# Recognition of a transposase DDE domain by a helical minibinder

A phenylalanine stands beside a glutamate on one helix of the target, a bacterial Tc1-like transposase DDE domain-containing protein. The surrounding site includes a proline-rich loop, a patch of strands and a loop bearing a tryptophan. Facing it is a helical minibinder of 78 residues. All structures and binding effects described here are predicted by computation, and none has been measured.

Target sequence: MIFTDEASFRQDSTLHATWSRVGHPPEVPVTGERHSVKILGAVELWRCRFHYQSDSVFNASTYLAFLEQLARRYRRQGAVLIQDNASYHKDGDVWAWFRSNRSWLEVHQLPPYSPEFNPTERLWQHTRKSGTHNRYFATPTELLGTLSRVFAEMQSCPDLIRPYLLPFC

Starting binder: GREFYERYRKAYLKVLNRLIAAGPSGAKEDEDRLLAESDATADRLMKKAKTDEERKMVDQMNKVMHLMIRFAFKKANQ

The two are predicted to dock like this:
Amino acid sequence: MIFTDEASFRQDSTLHATWSRVGHPPEVPVTGERHSVKILGAVELWRCRFHYQSDSVFNASTYLAFLEQLARRYRRQGAVLIQDNASYHKDGDVWAWFRSNRSWLEVHQLPPYSPEFNPTERLWQHTRKSGTHNRYFATPTELLGTLSRVFAEMQSCPDLIRPYLLPFC
Amino acid sequence: GREFYERYRKAYLKVLNRLIAAGPSGAKEDEDRLLAESDATADRLMKKAKTDEERKMVDQMNKVMHLMIRFAFKKANQ
């Protein structure tokens, strides 16, 4: 069973929240350039296998590329995919792809307002805490480098991410 | 409303946590118990739901919860 989710990581996304305490002005300058790295993520529940793809934009084309990555891993054994209600998940090319792959892939959507039931959401919180919180990245390449190191650790050690997939132990 | 969503989240998180605690080592009796618990949760929430949107959310979540339960115990028994 696989859950998919999307996250954006900004070069300076956490600085304002960290320094904006009651009675204290923000002390860290906001850069004039705002870039983000877009991550399509998936986690296989119970085995705790993490998959991701970085991209510049979330759309049907980038989602199809990610679905093809998942197909290379899961086509032979079969899978159940649970996705959110993002608008590009309703794209006609995406649903044509699901129809062409229905022999091995069963697709379902989470209801609206149910982020607590998507285990991938907890991994984004871990990623921000471990990699991007309180940091400024001069370039998107630097940000992607940090994200790649965090994700590589999550991929090499499923037991590292298992506690985050158990949202209320 | 807001009260319904809080009740909905709390109730289904209890079912999820019990599923995770049972894990891949659970017996068939644990699967049947968790499926019944999910249905009982859906029934209680349906009695309190006041809108078609709220009813649809409960129905969708109960379907997803059944998939999670059945998949977990299918893997454990292979």

At the start, the binder's helix 1 lays Tyr12 and Leu13 against that phenylalanine, Phe117, while helix 3 runs from the target's Pro111 to its Trp46. Each mutant is made from the running best, initially this design, and compared with it. All mutations are in the binder.

## Helix 3 and its neighbors

K56Q replaces a helix 3 lysine that has no lasting contact with the target. The modelled interface is essentially unchanged, and the mutation is not kept. Glutamine makes no steady contact either, so the charge here seems to matter little.

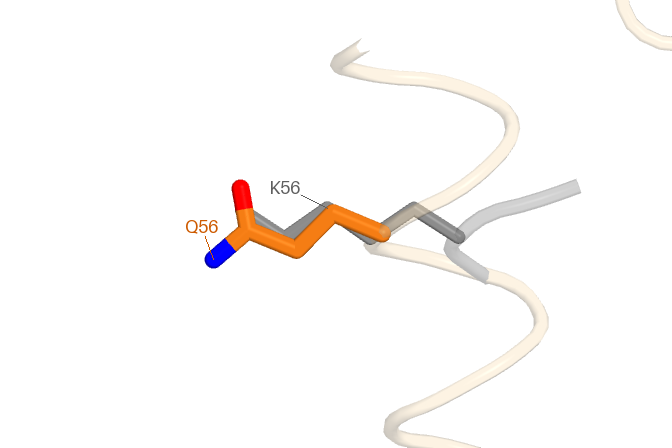
K56Q, with no target residue near enough to draw; close-ups show the old side chain in gray, the new in orange and any target residues in blue. Here and below, any dashes link polar atoms that lie close in one sampled model; the discussion ignores those that don't recur across predictions.

V64N puts an amide in place of the helix 3 valine that rests on the target's Ile82. This is expected to hurt. Asparagine forms a hydrogen bond to the target backbone at Gln109 but gives up the Ile82 contact, and the bond probably fails to repay the cost of taking a polar group out of water.

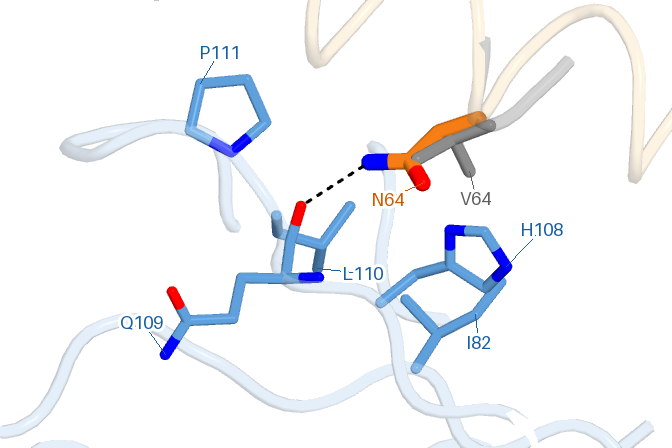
V64N among the target's Ile82, His108, Gln109, Leu110 and Pro111.

N17M and Q60I come together. Asn17, on helix 1, hydrogen-bonds to the backbone of target Phe168, and Gln60, on helix 3, lies against target Pro111. The modelled interface deteriorates. Both new side chains touch the same partners, but the hydrogen bond is gone. That may be the cost, although the two mutations cannot be judged separately.

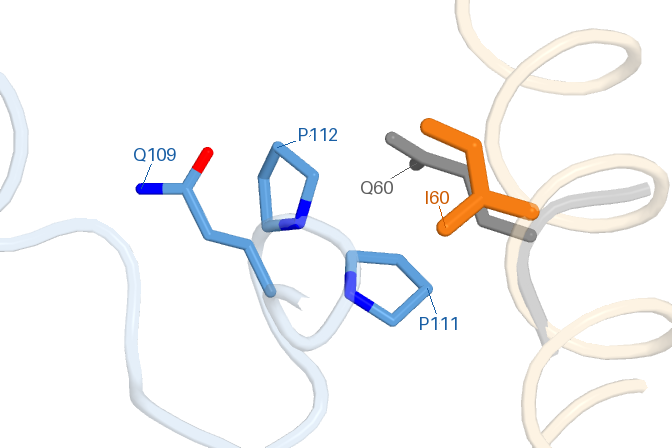
Q60I beside the target's Gln109, Pro111 and Pro112.

F71V shrinks the helix 3 residue that covers the target's Met1 and Trp46. It is expected neither to help nor to hurt, and Phe71 stays. Valine only grazes Met1, but the binder's Pro24 now meets Trp46, perhaps making up for the missing ring.

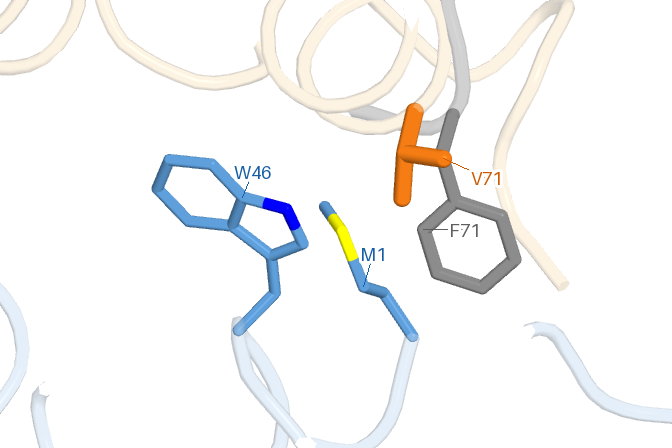
F71V with the target's Met1 and Trp46.

N17V with Q60W again replaces the binder's hydrogen bond to target Phe168 and its contact with target Pro111. The modelled interface deteriorates sharply, and no reliable binding pose emerges. Valine's side chain cannot make the bond, and tryptophan may crowd the proline loop, but neither explanation can be checked. The starting design remains the running best.

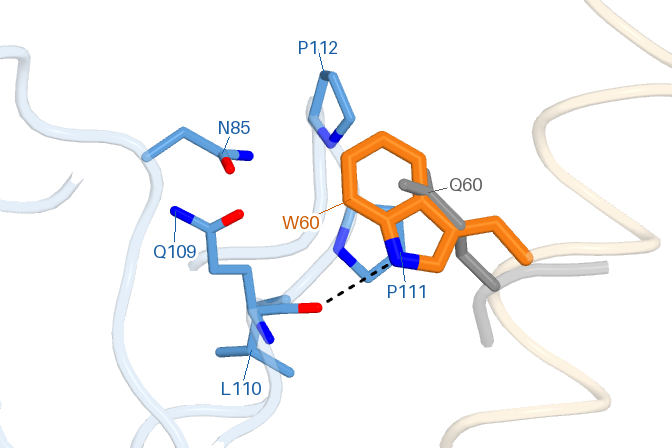
Q60W with the target's Asn85, Gln109, Leu110, Pro111 and Pro112.

## Lysines on helices 2 and 3

K48E and K74A remove one lysine from helix 2 and one from helix 3, neither in steady contact with the target. The modelled interface improves, making this mutant the running best. Neither new residue engages the target, so the contacts do not explain the gain. Reduced positive charge or alanine's preference for helices could contribute.

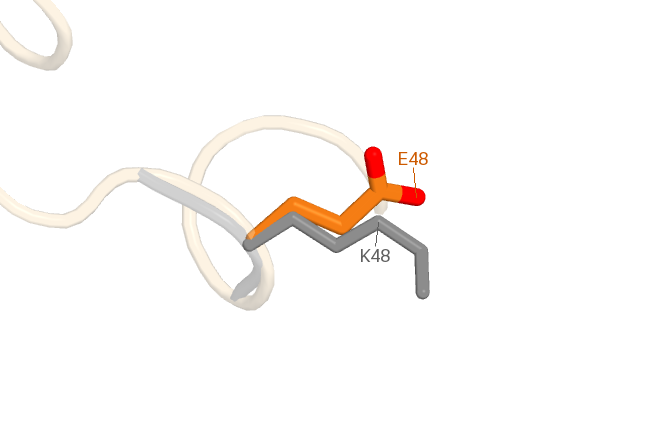
K48E, with the old binder laid onto the new pose and no target residue near enough to draw.

## Around the target's Phe117

M65R brings a charge to helix 3, where methionine lies against target Phe117 in the running best. It is expected to hurt badly. The binder can no longer be placed with confidence, plausibly because a long, charged side chain fits poorly into the nonpolar packing around the ring.

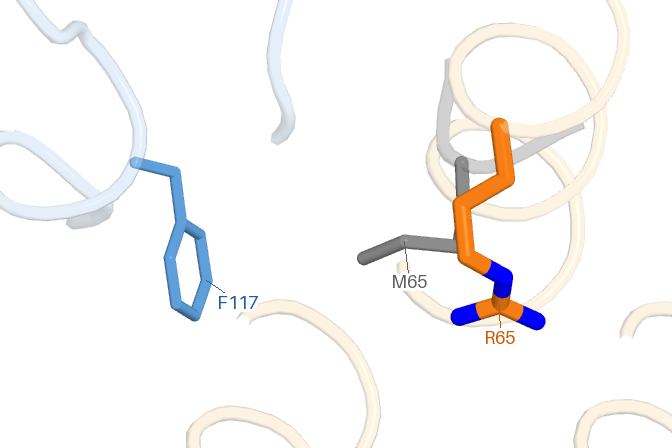
M65R next to the target's Phe117.

L13V and M61E alter both contacting helices. The binder's Leu13 touches the target's Glu116 and Phe117, while its Met61 spans Pro111 and Phe117. A steep deterioration of the modelled interface follows, leaving no dependable pose. Burying a carboxylate is a likely penalty, and valine's shorter reach may add another.

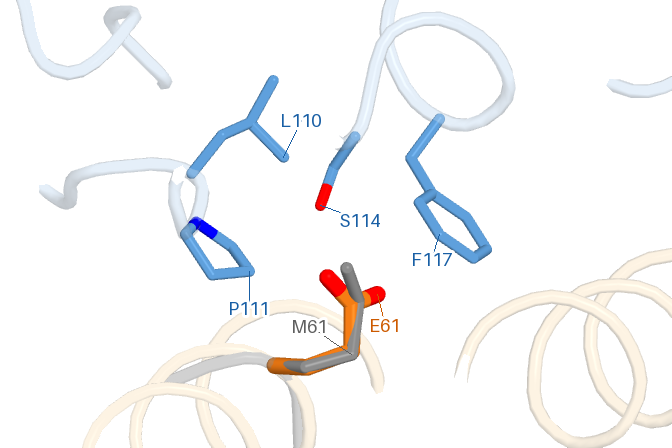
M61E among the target's Leu110, Pro111, Ser114 and Phe117.

Y8I and Y12L replace two helix 1 tyrosines, the first hydrogen-bonded to target Ser114 and the second resting on target Phe117. Together they are expected to hurt. Leu12 still reaches Phe117, but Ile8 has no steady partner. The binder's Tyr5 gains target Pro112, while its Gln60 and Met68 lose Pro111 and Met1. Leucine may cover Phe117 less well than a ring does, though either mutation could be responsible.

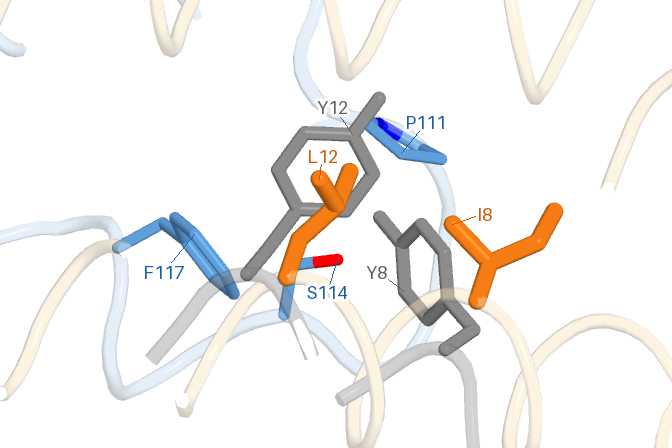
Y8I and Y12L with the target's Pro111, Ser114 and Phe117.

L13M and M65Y change two binder residues that touch target Phe117, with Leu13 also meeting Glu116. The modelled interface deteriorates. Met13 keeps both partners and adds the target's Pro167, Phe168 and Cys169, whereas Tyr65 hardly reaches Phe117. The binder's Arg9 picks up Phe117, and its Ile20 loses Pro167. One reading is that wider contact at position 13 cannot offset a poorer fit at 65.

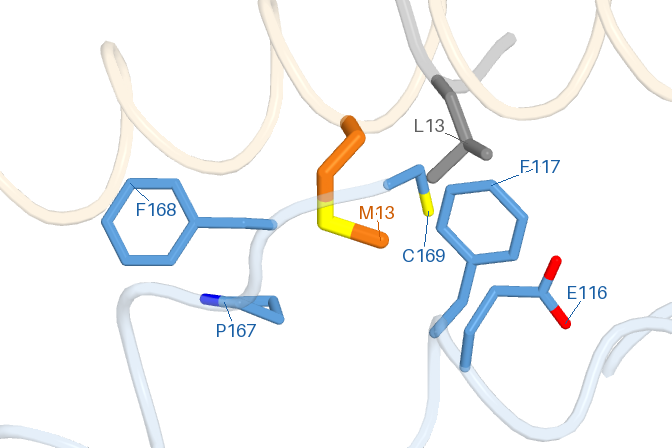
L13M with the target's Glu116, Phe117, Pro167, Phe168 and Cys169.

Y12L and L13A shorten the adjacent helix 1 residues that sit on target Phe117 and, in the case of Leu13, Glu116. The pair is expected to hurt severely, and no convincing pose is found. Shrinking both probably strips too much cover from the ring. The running best still carries only K48E and K74A.

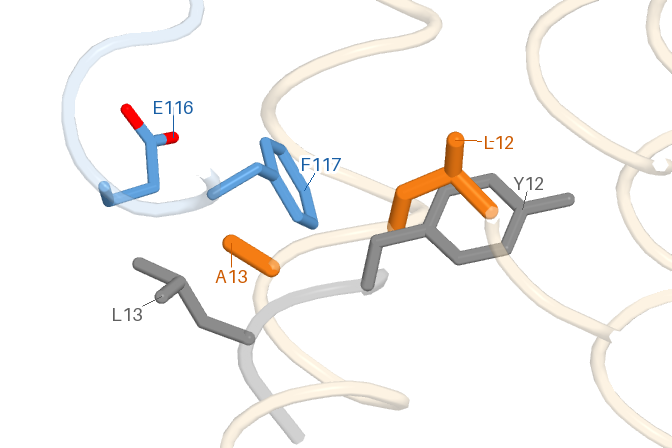
Y12L and L13A beside the target's Glu116 and Phe117.

## The target's C-terminal loop and Trp46

G23A adds a methyl group to helix 1, at a glycine with no steady target contact. The modelled interface improves greatly, and the mutation joins the running best. Ala23 settles against target Pro167. The binder's Leu19 and Phe71 gain contact with Phe168 and its Ala72 with Pro167, although its Met68 leaves Met1. Alanine probably both steadies the helix and fills a small gap, seating the binder against the target's C-terminal loop.

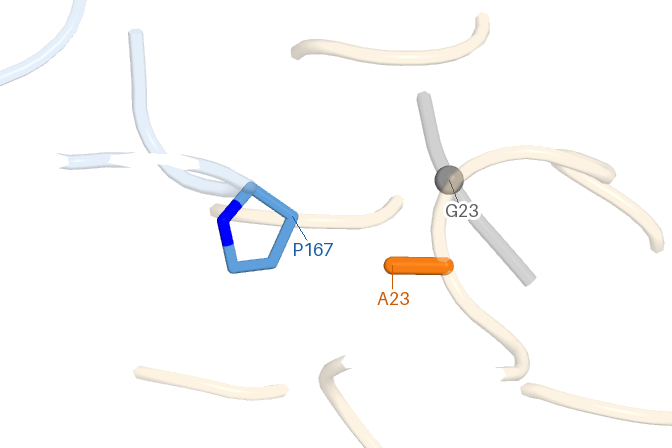
G23A next to the target's Pro167.

A23M and F71I enlarge that alanine on target Pro167 and remove the binder ring that now touches the target's Met1, Leu45, Trp46 and Phe168. This combination is expected to hurt. The pose shifts, with Met23 lying on Trp46 and Ile71 keeping only Met1. Other helix 3 residues gain Met1 and Trp46, while the binder's Leu19 and Ala72 let go of the C-terminal loop. Since F71V is tolerated in the starting design, methionine's bulk is a reasonable suspect, but the ring may matter more now that it has more partners.

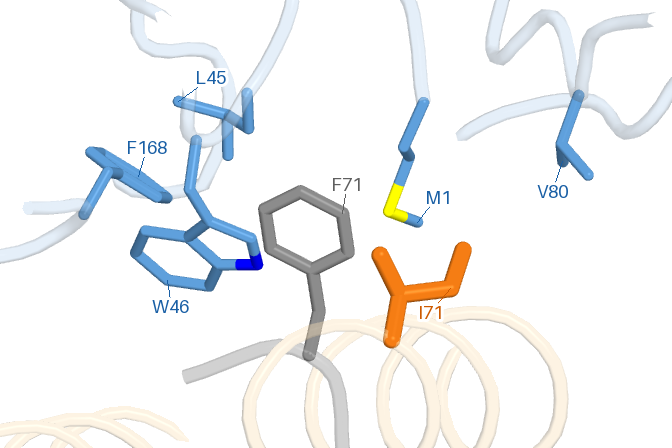
F71I among the target's Met1, Leu45, Trp46, Val80 and Phe168.

## The proline loop and nearby strands

K56Q is now made in the running best that carries Ala23, where Lys56 still has no steady target partner. Once more the modelled interface holds level, and lysine stays. Glutamine also remains out of contact, as suits a position outside the interface.

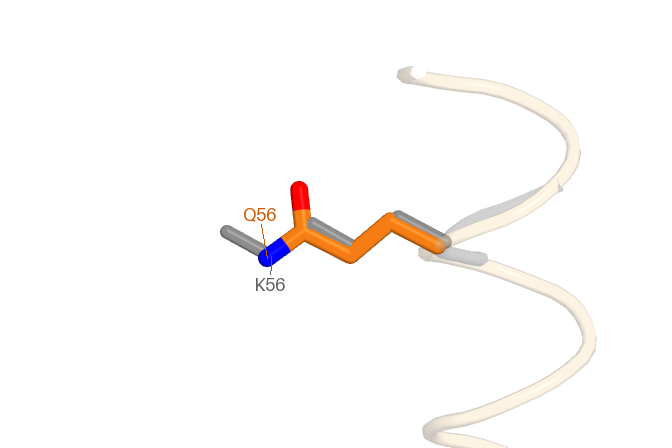
K56Q, with no target residue close enough to be drawn.

Y8L is paired with A74E. In the running best, Tyr8 touches target Pro111 and hydrogen-bonds to Ser114, while Ala74 lies against target Trp46. No appreciable effect is expected, and the pair is set aside. Glu74 keeps the Trp46 contact, Leu8 has no steady partner, and the binder's Gln60 leaves Pro111. The Ser114 bond appears dispensable, unless the mutations offset each other.

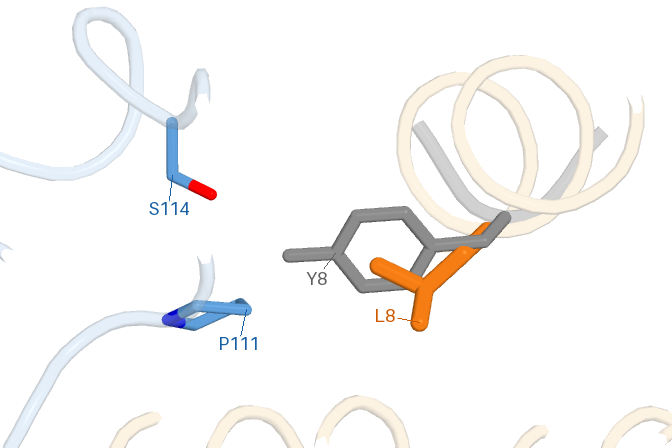
Y8L beside the target's Pro111 and Ser114.

V64I adds a carbon to the valine that now touches the target's Ile82 and Leu110. The modelled interface is much the same, so valine is retained. Isoleucine holds both partners and also reaches target His108. Taken with V64N, this suggests that nonpolar character matters more here than exact size.

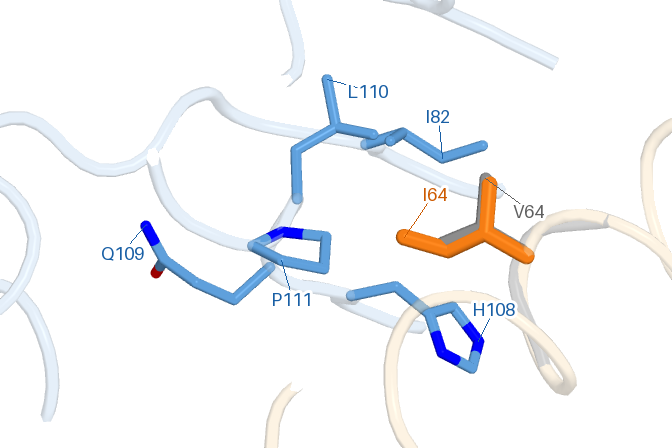
V64I among the target's Ile82, His108, Gln109, Leu110 and Pro111.

Y8L and M57A reduce two binder side chains that rest on target Pro111, one on helix 1 and one on helix 3, and remove the tyrosine's bond to Ser114. They are expected to help, and both enter the running best. Leu8 now lies on Pro111, which Ala57 only brushes and the binder's Gln60 leaves, while its Tyr5 gains target Pro112. Trimming the methionine may let helix 1 settle against the loop, but M57A is not tested alone, so the gain belongs to the pair.

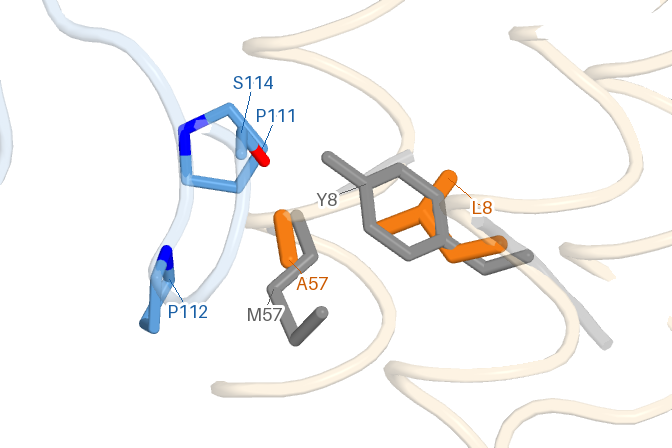
Y8L and M57A with the target's Pro111, Pro112 and Ser114.

M61W places an indole where the binder's methionine bridges the target's Pro111 and Phe117. The modelled interface deteriorates markedly. Tryptophan touches both and adds target Ser114, but the binder's Leu8 loses Pro111. The rigid ring probably props apart surfaces between which a flexible methionine fits.

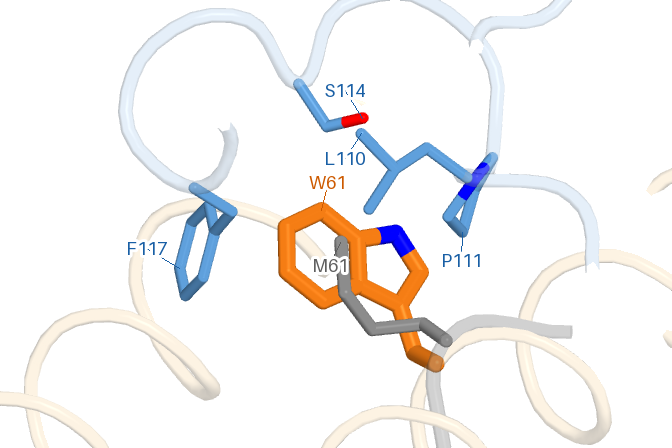
M61W among the target's Leu110, Pro111, Ser114 and Phe117.

## The interface as a whole

The best design overall carries Y8L, G23A, K48E, M57A and K74A. Its modelled interface is greatly improved over the start and is predicted with confidence.

Final binder: GREFYERLRKAYLKVLNRLIAAAPSGAKEDEDRLLAESDATADRLMKEAKTDEERKAVDQMNKVMHLMIRFAFAKANQ

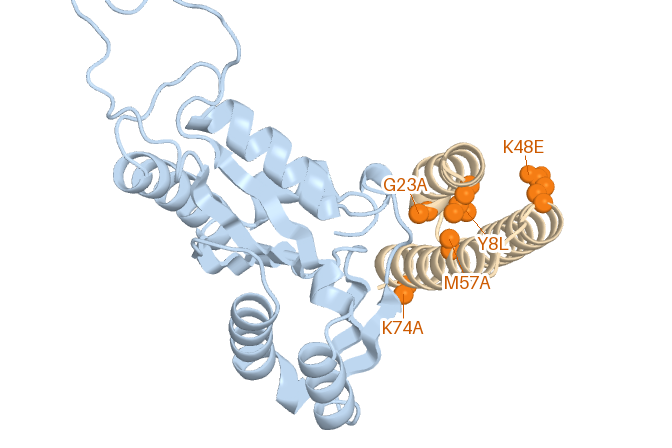
The final complex, with the target in pale blue, the binder in pale orange and side chains that differ from the start as orange spheres.

The predictions favor a largely nonpolar collar around the target's Phe117, formed by the binder's Tyr12, Leu13, Leu16, Met61 and Met65, with a salt bridge from binder Arg9 to target Glu116 alongside. At the target's Ile82 and Leu110, they favor valine or isoleucine in binder position 64. At the proline loop, they favor the binder's Leu8 combined with a small Ala57, with Tyr5 lying on the target's Pro112 and Tyr113.

At the other end, the preferred binder sets Ala23 against target Pro167, surrounds target Phe168 with nonpolar side chains and reaches Trp46 with Phe71. It keeps Asn17 and Gln60, and has glutamate at 48 and alanine at 74, though each of these preferences rests on paired mutations.

The predictions argue against charge at binder positions 61 and 65, large rings at 60, 61 and 65, an amide at 64, shrinking 12 and 13 together, and glycine or, less certainly, a long side chain at 23. Several of these warnings also come from double mutants. Across the site, the models favor side chains that fit the available space over those that merely touch more of the target.